Target: frataxin from Pleistophoridae (the sequence may be one domain of it).
Target sequence: MLQKIADQRSYLTAAHNTLTALEKKLDNDYGEIEHNNNVIEYTVDGVGRYVVSRQPSVMELWVSSPITGPSKFGMVEKKFVEKKNGMEIMKYFEMEMERIKRMLGNR
Starting binder, a nanobody numbered sequentially along the chain: QVQLAESGGGLVQPGGSLRLSCSASGGTDGINFMGWYRQAPGKQRELVASINMKEPGITNYADSVKGRFTISRDNVEKRVYLEMNNLKPEDTAVYYCNALKGLGEYWGQGTQVTVSS

A model of the two together, with the target as the first chain:
């Protein structure tokens, strides 16, 4: 019981800090960000819409990308990491932003 | 691995038209974006047009081709087309098909388009 409560509080804090950092990264000239309840939406004209959502029942953050498709990031030591490739969610978004920049090239 | 095959390039006079086609094979489920890039001699490869394979109508064009080129798709066959109208000498380049699947990025071998009087 107490360990489950502590794990959930740790998740909520880490998720909040991660989503806050992500909002700052996505507050840019390439797209428009919207934060509704526990979901971040980031829309890039000519590319599509990203959705980032909290999944507290499994202590994950889920991402839907118009480029790479769905990804699930599990909490490891206050960070969120995709299990298949070990990529931390902020690094993932750095790579996605570089793809977006190339796709918007000579617009 | 995804394999891309381009066709439809050739020699055309200024003001003419060409239609490029690209077909994808080899593990095409999960391709979310396809598009066309071009590279003229001595220049860097640049975007021409891209299209979202999952959400029709989401397209992107380089400013230099807007109103003259149209990208379209066949999501069932995983094929994309580039209609090129009112071609100009500056459109001369090798045109490459591109596909994005997950973290993967795939390219065709290119097809030459030459616009010359």
Every structure and every effect on binding described here was computed, not measured in a laboratory.

The first variant was Asn32→Leu, in CDR1 of the binder. Asn32 used its side chain to hydrogen-bond to the backbone of the target's Ile67, and it also rested against that residue. As with every later variant, the comparison was with the parent sequence, meaning the best design up to that point. The replacement came out far behind in the prediction, so the parent stayed as it was. The model gave no reliable placement for Leu32. Leucine has no polar group to replace the lost hydrogen bond, which probably contributed.

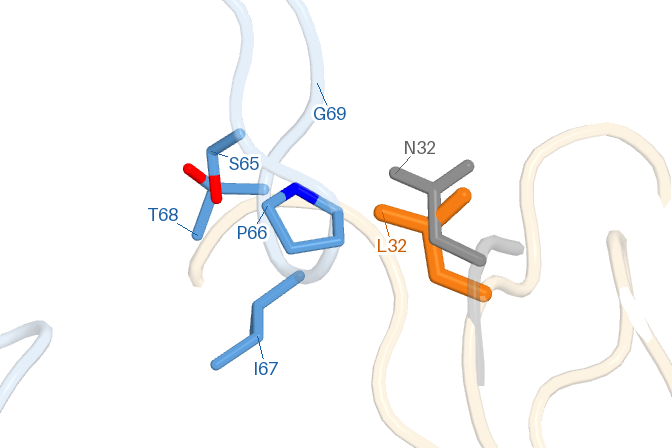
Binder Asn32→Leu, with the old side chain in gray, the new one in orange and target residues Ser65, Pro66, Ile67, Thr68 and Gly69 in blue. Throughout, dashed lines are the polar contacts of just the one model drawn; the discussion ignores those that don't recur across predictions.

The next variant was Gly102→Thr, in CDR3. Gly102 has no side chain, and its backbone hydrogen-bonded to the target's Arg99. The modelled interface deteriorated severely, and the parent sequence was kept. Thr102 could not be placed with confidence. A likely reason is size: threonine puts a branched side chain where there had been none.

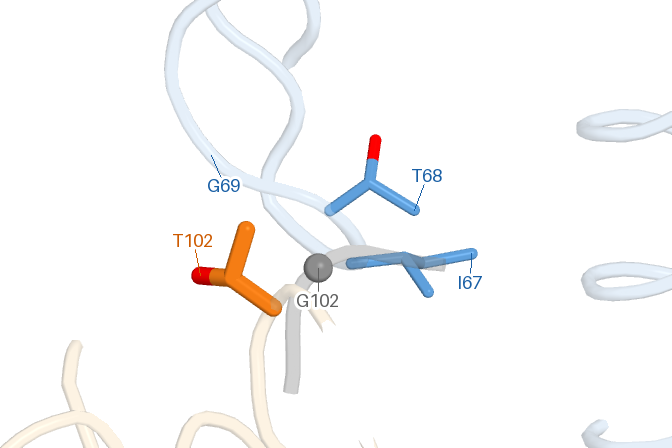
Binder Gly102→Thr beside target residues Ile67, Thr68 and Gly69.

In CDR2, Ser50→Asn was tried. Ser50 made only marginal contact with the target's Gly46 and Met103. Predicted binding was plainly improved, and Asn50 became part of the parent sequence. Its side chain now hydrogen-bonded to the backbone of the target's Met103. Nearby, the binder's Asn60 exchanged its side-chain bond to the Met103 backbone for one to the Gly46 backbone, while Phe33 lost its packing on Pro66 and Ile58 its packing on Val47. The longer, amide-bearing side chain probably reached a partner that serine did not.

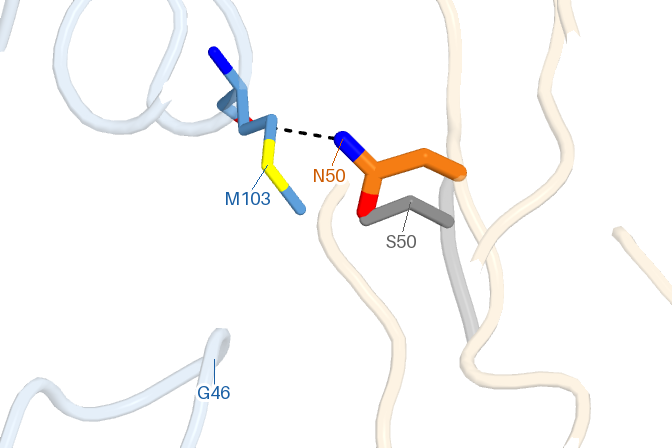
Binder Ser50→Asn beside target residues Gly46 and Met103.

Two neighbors in CDR1 were then changed together, Asn32→Pro/Phe33→Ile. Asn32 still held the backbone of the target's Ile67, and Phe33 packed on Val47, Ile67 and Met103. The pair was expected to hurt binding badly, and the parent sequence stood. Neither new residue had a dependable position in the model. Proline's side chain cannot form the hydrogen bond that asparagine made, which may have mattered, but this variant alone could not divide the loss between the two replacements.

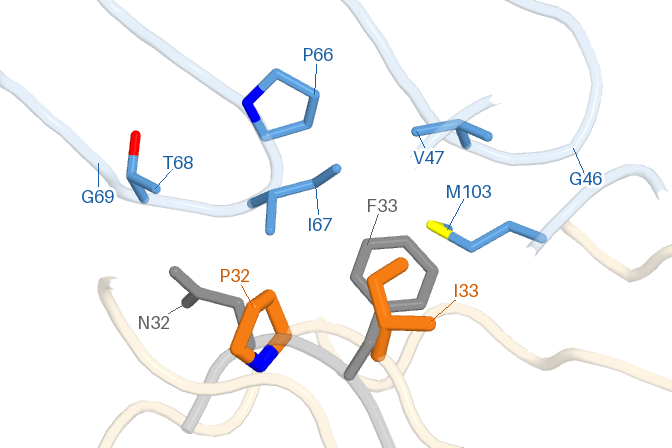
Binder Asn32→Pro/Phe33→Ile, with target residues Gly46, Val47, Pro66, Ile67, Thr68, Gly69 and Met103.

Gly104→Phe placed a large aromatic ring in CDR3, where the glycine's backbone had hydrogen-bonded to the target's Arg99. This variant fell far behind the parent in the prediction and was not kept. Phe104 found no lasting contact of its own. Gly102 lost its backbone bond to Arg99, and Glu105 lost its salt bridge with the same residue; the one gain was packing of the binder's Leu47 on the target's Leu104. The bulk of the ring probably disturbed this stretch of the loop.

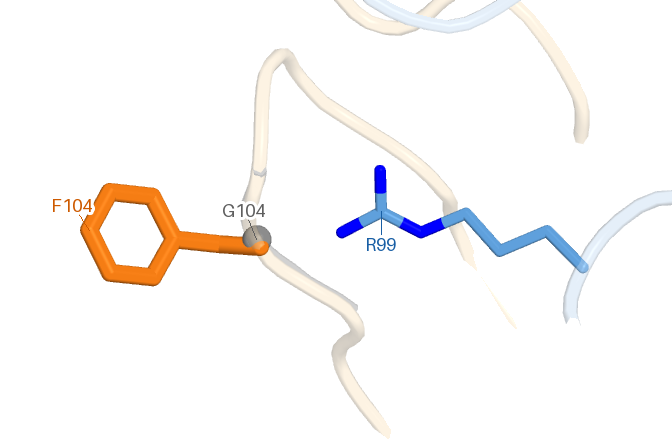
Binder Gly104→Phe beside target residue Arg99.

Phe33→Ile was next tested by itself. The phenylalanine packed on the target's Val47, Ile67 and Met103. Predicted binding was essentially unchanged, and the parent sequence kept its phenylalanine. Ile33 still packed on Ile67 and Met103 but no longer on Val47. Elsewhere, Leu47 gained packing on Leu104, Asn50 gained packing on Met103, and Asn52 gained a side-chain bond to the Val47 backbone. Against that, Asn60 lost its bond to the Gly46 backbone, Leu100 its packing on Met103, and Glu105 its salt bridge with Arg99. A smaller greasy side chain apparently served about as well here.

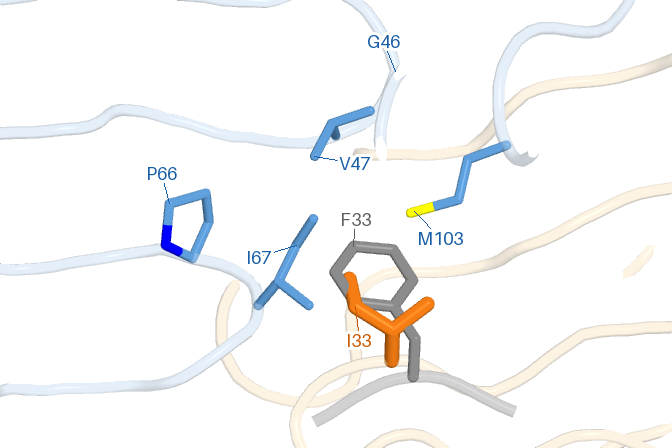
Binder Phe33→Ile, with target residues Gly46, Val47, Pro66, Ile67 and Met103.

Asn50→Gln returned to CDR2 and lengthened the side chain that hydrogen-bonded to the backbone of the target's Met103. The modelled interface was much poorer, and Asn50 was retained. Gln50 packed on Met103 without making the hydrogen bond. Asn52 and Asn60 picked up side-chain bonds to the backbones of Val47 and Met103, and Ile58 packed on Val47, but Asn60 released the Gly46 backbone, Leu47 lost Gly105 and Leu103 lost Tyr92. Glutamine carries the same amide on a longer chain, so length was the likely problem.

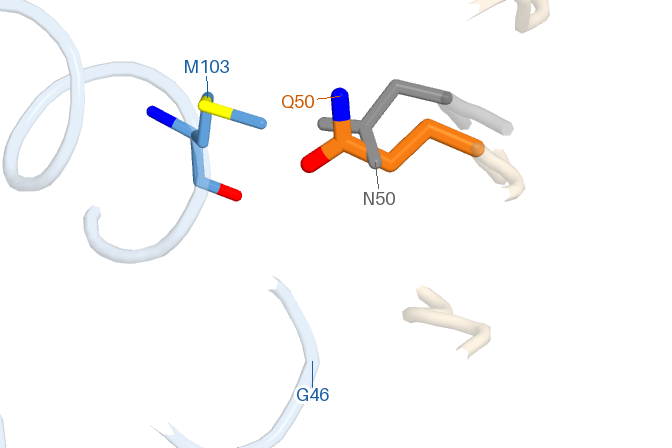
Binder Asn50→Gln beside target residues Gly46 and Met103.

At the same position, Asn50→Asp kept the side chain's approximate size but exchanged its neutral amide for a negative charge. The bond at stake was again the one to the Met103 backbone. Predicted binding was greatly reduced, and the parent sequence was unaltered. The model offered no trustworthy position for Asp50. With size nearly constant, the added charge and the missing amide are the probable causes.

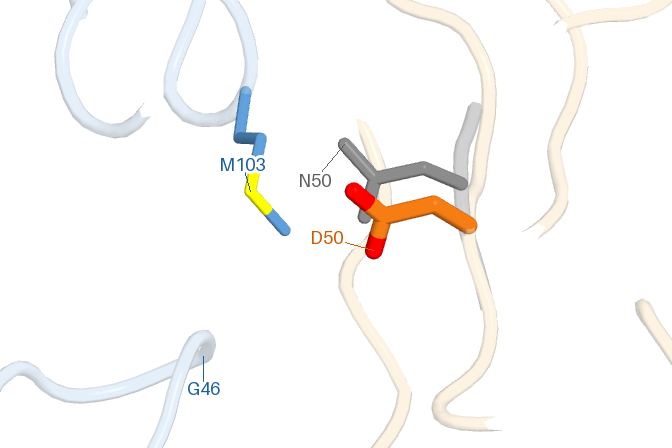
Binder Asn50→Asp beside target residues Gly46 and Met103.

Gly102→Leu tested a greasy side chain at the CDR3 glycine whose backbone bonded to the target's Arg99. It was expected to hurt strongly, and the glycine remained. Leu102 had no well-defined placement. As with threonine, added bulk is a reasonable suspect.

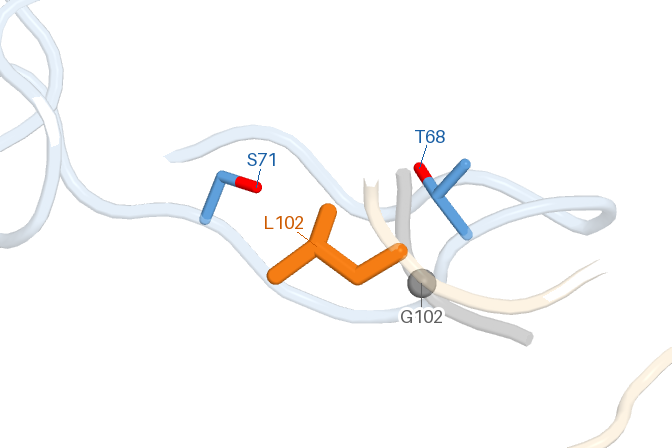
Binder Gly102→Leu beside target residues Thr68 and Ser71.

Leu100→Tyr/Glu105→Met altered two CDR3 positions at once. Leu100 packed on the target's Ile67 and Met103, while Glu105 formed salt bridges with Arg99 and Arg102. The double variant came out far behind in the prediction, leaving the parent in place. Neither Tyr100 nor Met105 could be located with confidence. Methionine is uncharged and cannot form a salt bridge with the arginines, a probable part of the loss, though the two replacements were not separated.

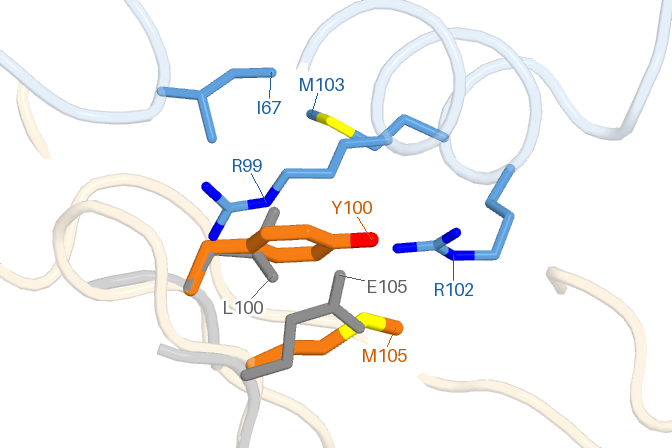
Binder Leu100→Tyr/Glu105→Met, laid onto the pose of the parent sequence, with target residues Ile67, Arg99, Arg102 and Met103.

Ile58→Leu, in CDR2, moved a branch point within a side chain of unchanged size and greasiness. Ile58 packed on the target's Gly46. The variant came out plainly ahead in the prediction, and Leu58 joined the parent sequence. It packed on Gly46 just as isoleucine had, and no other contact changed, so the contacts do not explain the gain. A subtle difference in shape is possible.

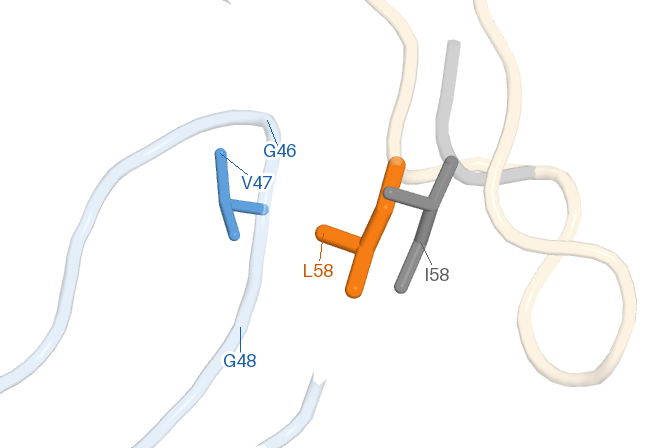
Binder Ile58→Leu, with target residues Gly46, Val47 and Gly48.

Gly102→Asn brought a polar side chain to the glycine position in CDR3, where the backbone bond to the target's Arg99 was again at stake. Predicted binding was plainly reduced, and Gly102 was kept. Asn102 preserved that backbone bond, yet its side chain added no listed contact. The loss therefore has no clear origin in the contacts, although a side chain of any kind may be unwelcome here.

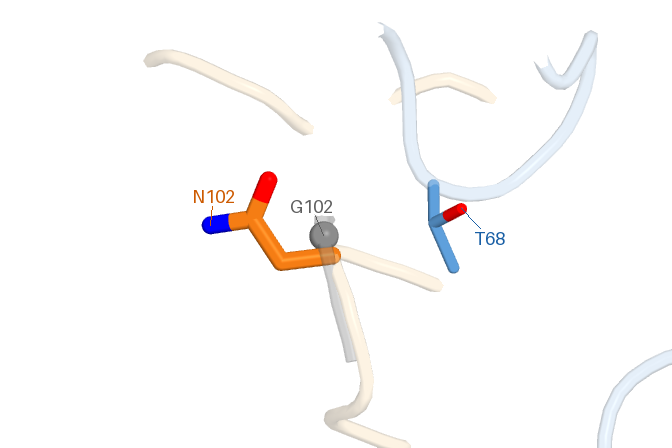
Binder Gly102→Asn beside target residue Thr68.

Phe33→Tyr added a hydroxyl group to the CDR1 ring that packed on the target's Val47, Ile67 and Met103. The modelled interface deteriorated markedly, and phenylalanine stayed in the parent. On paper, the contacts looked richer: Tyr33 kept all the packing and added side-chain bonds to the backbones of Gly46 and Val47, while Leu103 gained a backbone bond to Arg99. These contacts do not account for the result. A cost for burying the polar hydroxyl is one possibility.

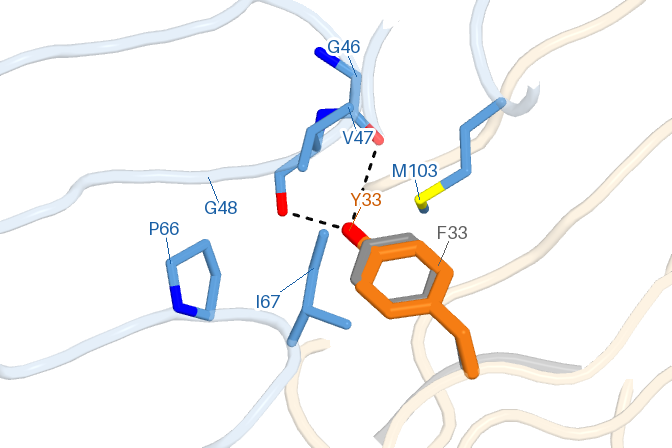
Binder Phe33→Tyr, with target residues Gly46, Val47, Gly48, Pro66, Ile67 and Met103.

Leu100→Glu replaced a greasy CDR3 side chain, packed on the target's Ile67 and Met103, with a negatively charged one. It was expected to hurt considerably, and Leu100 was retained. Glu100 did form salt bridges with Arg99 and Arg102 and still packed on Met103, but it lost Ile67. Asn52 gained a side-chain bond to the Val47 backbone, and Leu103 a backbone bond to Arg99, whereas Gly102 and Gly104 both lost theirs to Arg99. The new charge pairs apparently did not repay the loss of a greasy side chain and the disturbed loop.

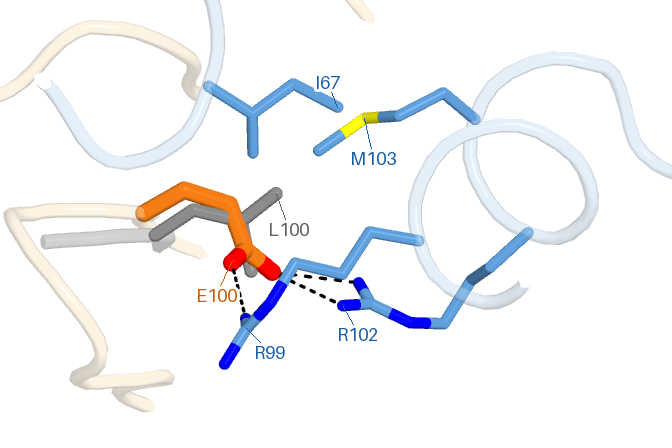
Binder Leu100→Glu, with target residues Ile67, Arg99, Arg102 and Met103.

Asn50→Ile/Leu103→Thr joined a CDR2 change to one in CDR3. Asn50 held the backbone of the target's Met103, and Leu103 packed on Tyr92. Predicted binding dropped steeply, so neither replacement was adopted. The model did not place either new residue reliably. Isoleucine cannot make asparagine's side-chain hydrogen bond, and threonine offers less greasy surface than leucine; either could have contributed, and the variant does not tell them apart.

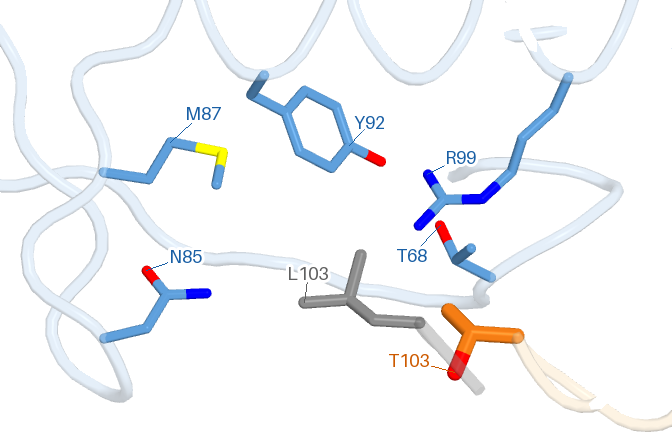
The Leu103→Thr replacement in the binder, with target residues Thr68, Asn85, Met87, Tyr92 and Arg99.

Asn52→Asp/Gly102→Glu introduced two negative charges. Asn52, in CDR2, only grazed the target's Val47 and Pro66, while Gly102 made its usual backbone bond to Arg99. This pair ended far behind the parent in the prediction and was set aside. Both new residues lacked a confident position. The side chain added at Gly102 may again have been a burden, but the share due to Asp52 is unknown.

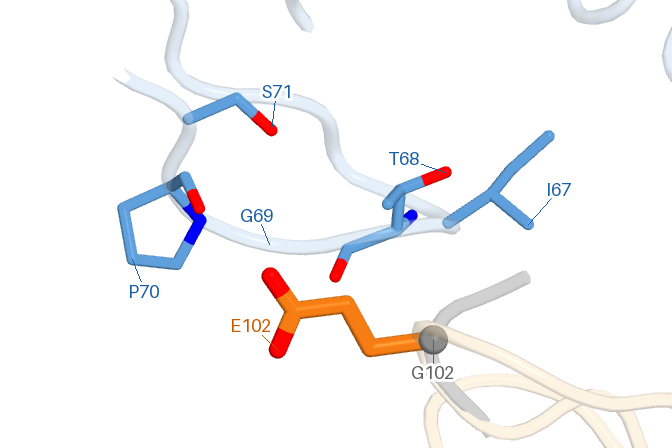
The Gly102→Glu replacement in the binder, laid onto the pose of the parent sequence, with target residues Ile67, Thr68, Gly69, Pro70 and Ser71.

Phe33→Ile/Leu103→Phe combined a smaller CDR1 side chain with a larger, aromatic one in CDR3. Phe33 packed on the target's Val47, Ile67 and Met103, and Leu103 on Tyr92. The modelled interface improved plainly, and both replacements entered the parent sequence. Ile33 kept Ile67 and Met103. Phe103 packed on Thr68, Glu82, Met87, Tyr92 and Met95, and its backbone bonded to Arg99. Asn50 added packing on Met103, while Leu100 shifted its packing from Met103 to Arg99. The broader ring probably filled this area better than leucine; Phe33→Ile alone had been neutral in an earlier parent, but Leu103→Phe was never tested alone.

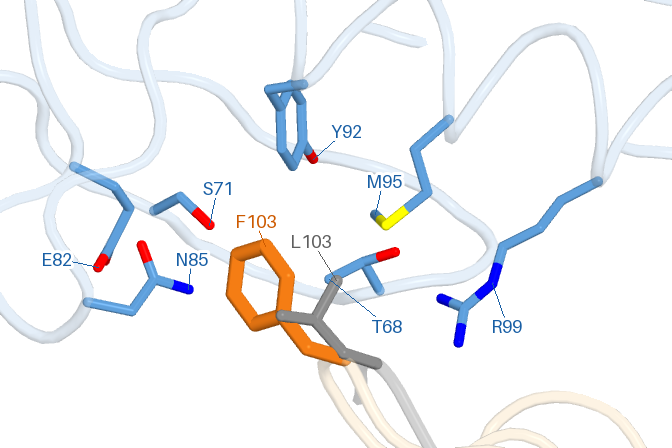
The Leu103→Phe replacement in the binder, with target residues Thr68, Ser71, Glu82, Asn85, Tyr92, Met95 and Arg99.

That last variant was the best design overall, with predicted binding far better than the starting sequence: QVQLAESGGGLVQPGGSLRLSCSASGGTDGINIMGWYRQAPGKQRELVANINMKEPGLTNYADSVKGRFTISRDNVEKRVYLEMNNLKPEDTAVYYCNALKGFGEYWGQGTQVTVSS

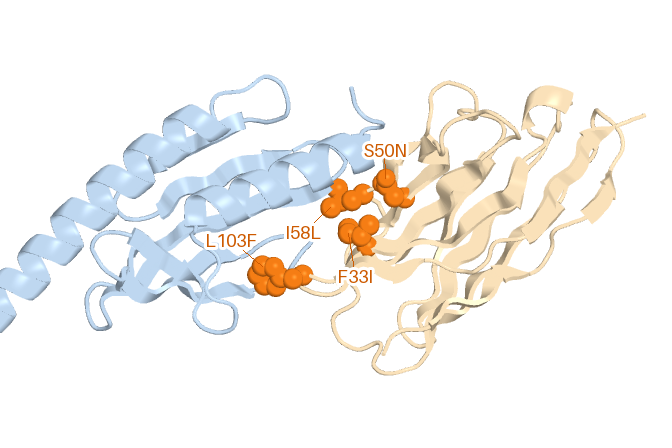
The whole modelled complex, with frataxin in pale blue, the nanobody in pale orange and the side chains that differ from the start shown as orange spheres.

Taken together, the predictions favored a binder that met this face of frataxin with greasy side chains, a few well-placed amides and an uncluttered CDR3 backbone. At position 103, a large aromatic side chain looked best suited to the patch around the target's Tyr92, Met87 and Met95, with the reservation that it arrived alongside Ile33. Position 33 accepted phenylalanine or isoleucine about equally, but not tyrosine. Position 100 favored leucine over glutamate, even though glutamate found arginine partners; tyrosine there was tried only together with another change.

Asn32 and Asn50 were favored for their side-chain bonds to the backbones of the target's Ile67 and Met103. At position 50, serine, glutamine and aspartate all fared worse than asparagine, so both reach and neutrality seemed to matter. Leu58 was preferred over isoleucine for reasons the contacts do not show.

Gly102 and Gly104 were best left as glycine: every side chain tried at either position accompanied a predicted loss, though glutamate at 102 came with a second change. Glu105 is sensibly kept opposite the target's Arg99 and Arg102, but its value was never isolated. The predictions therefore advise against bulk at those glycines, against a negative charge at position 50, and against giving up greasy contact at position 100 for a salt bridge. One open question is the binder's Lys66, which lies near the target's Arg107 with the same positive charge and was never varied.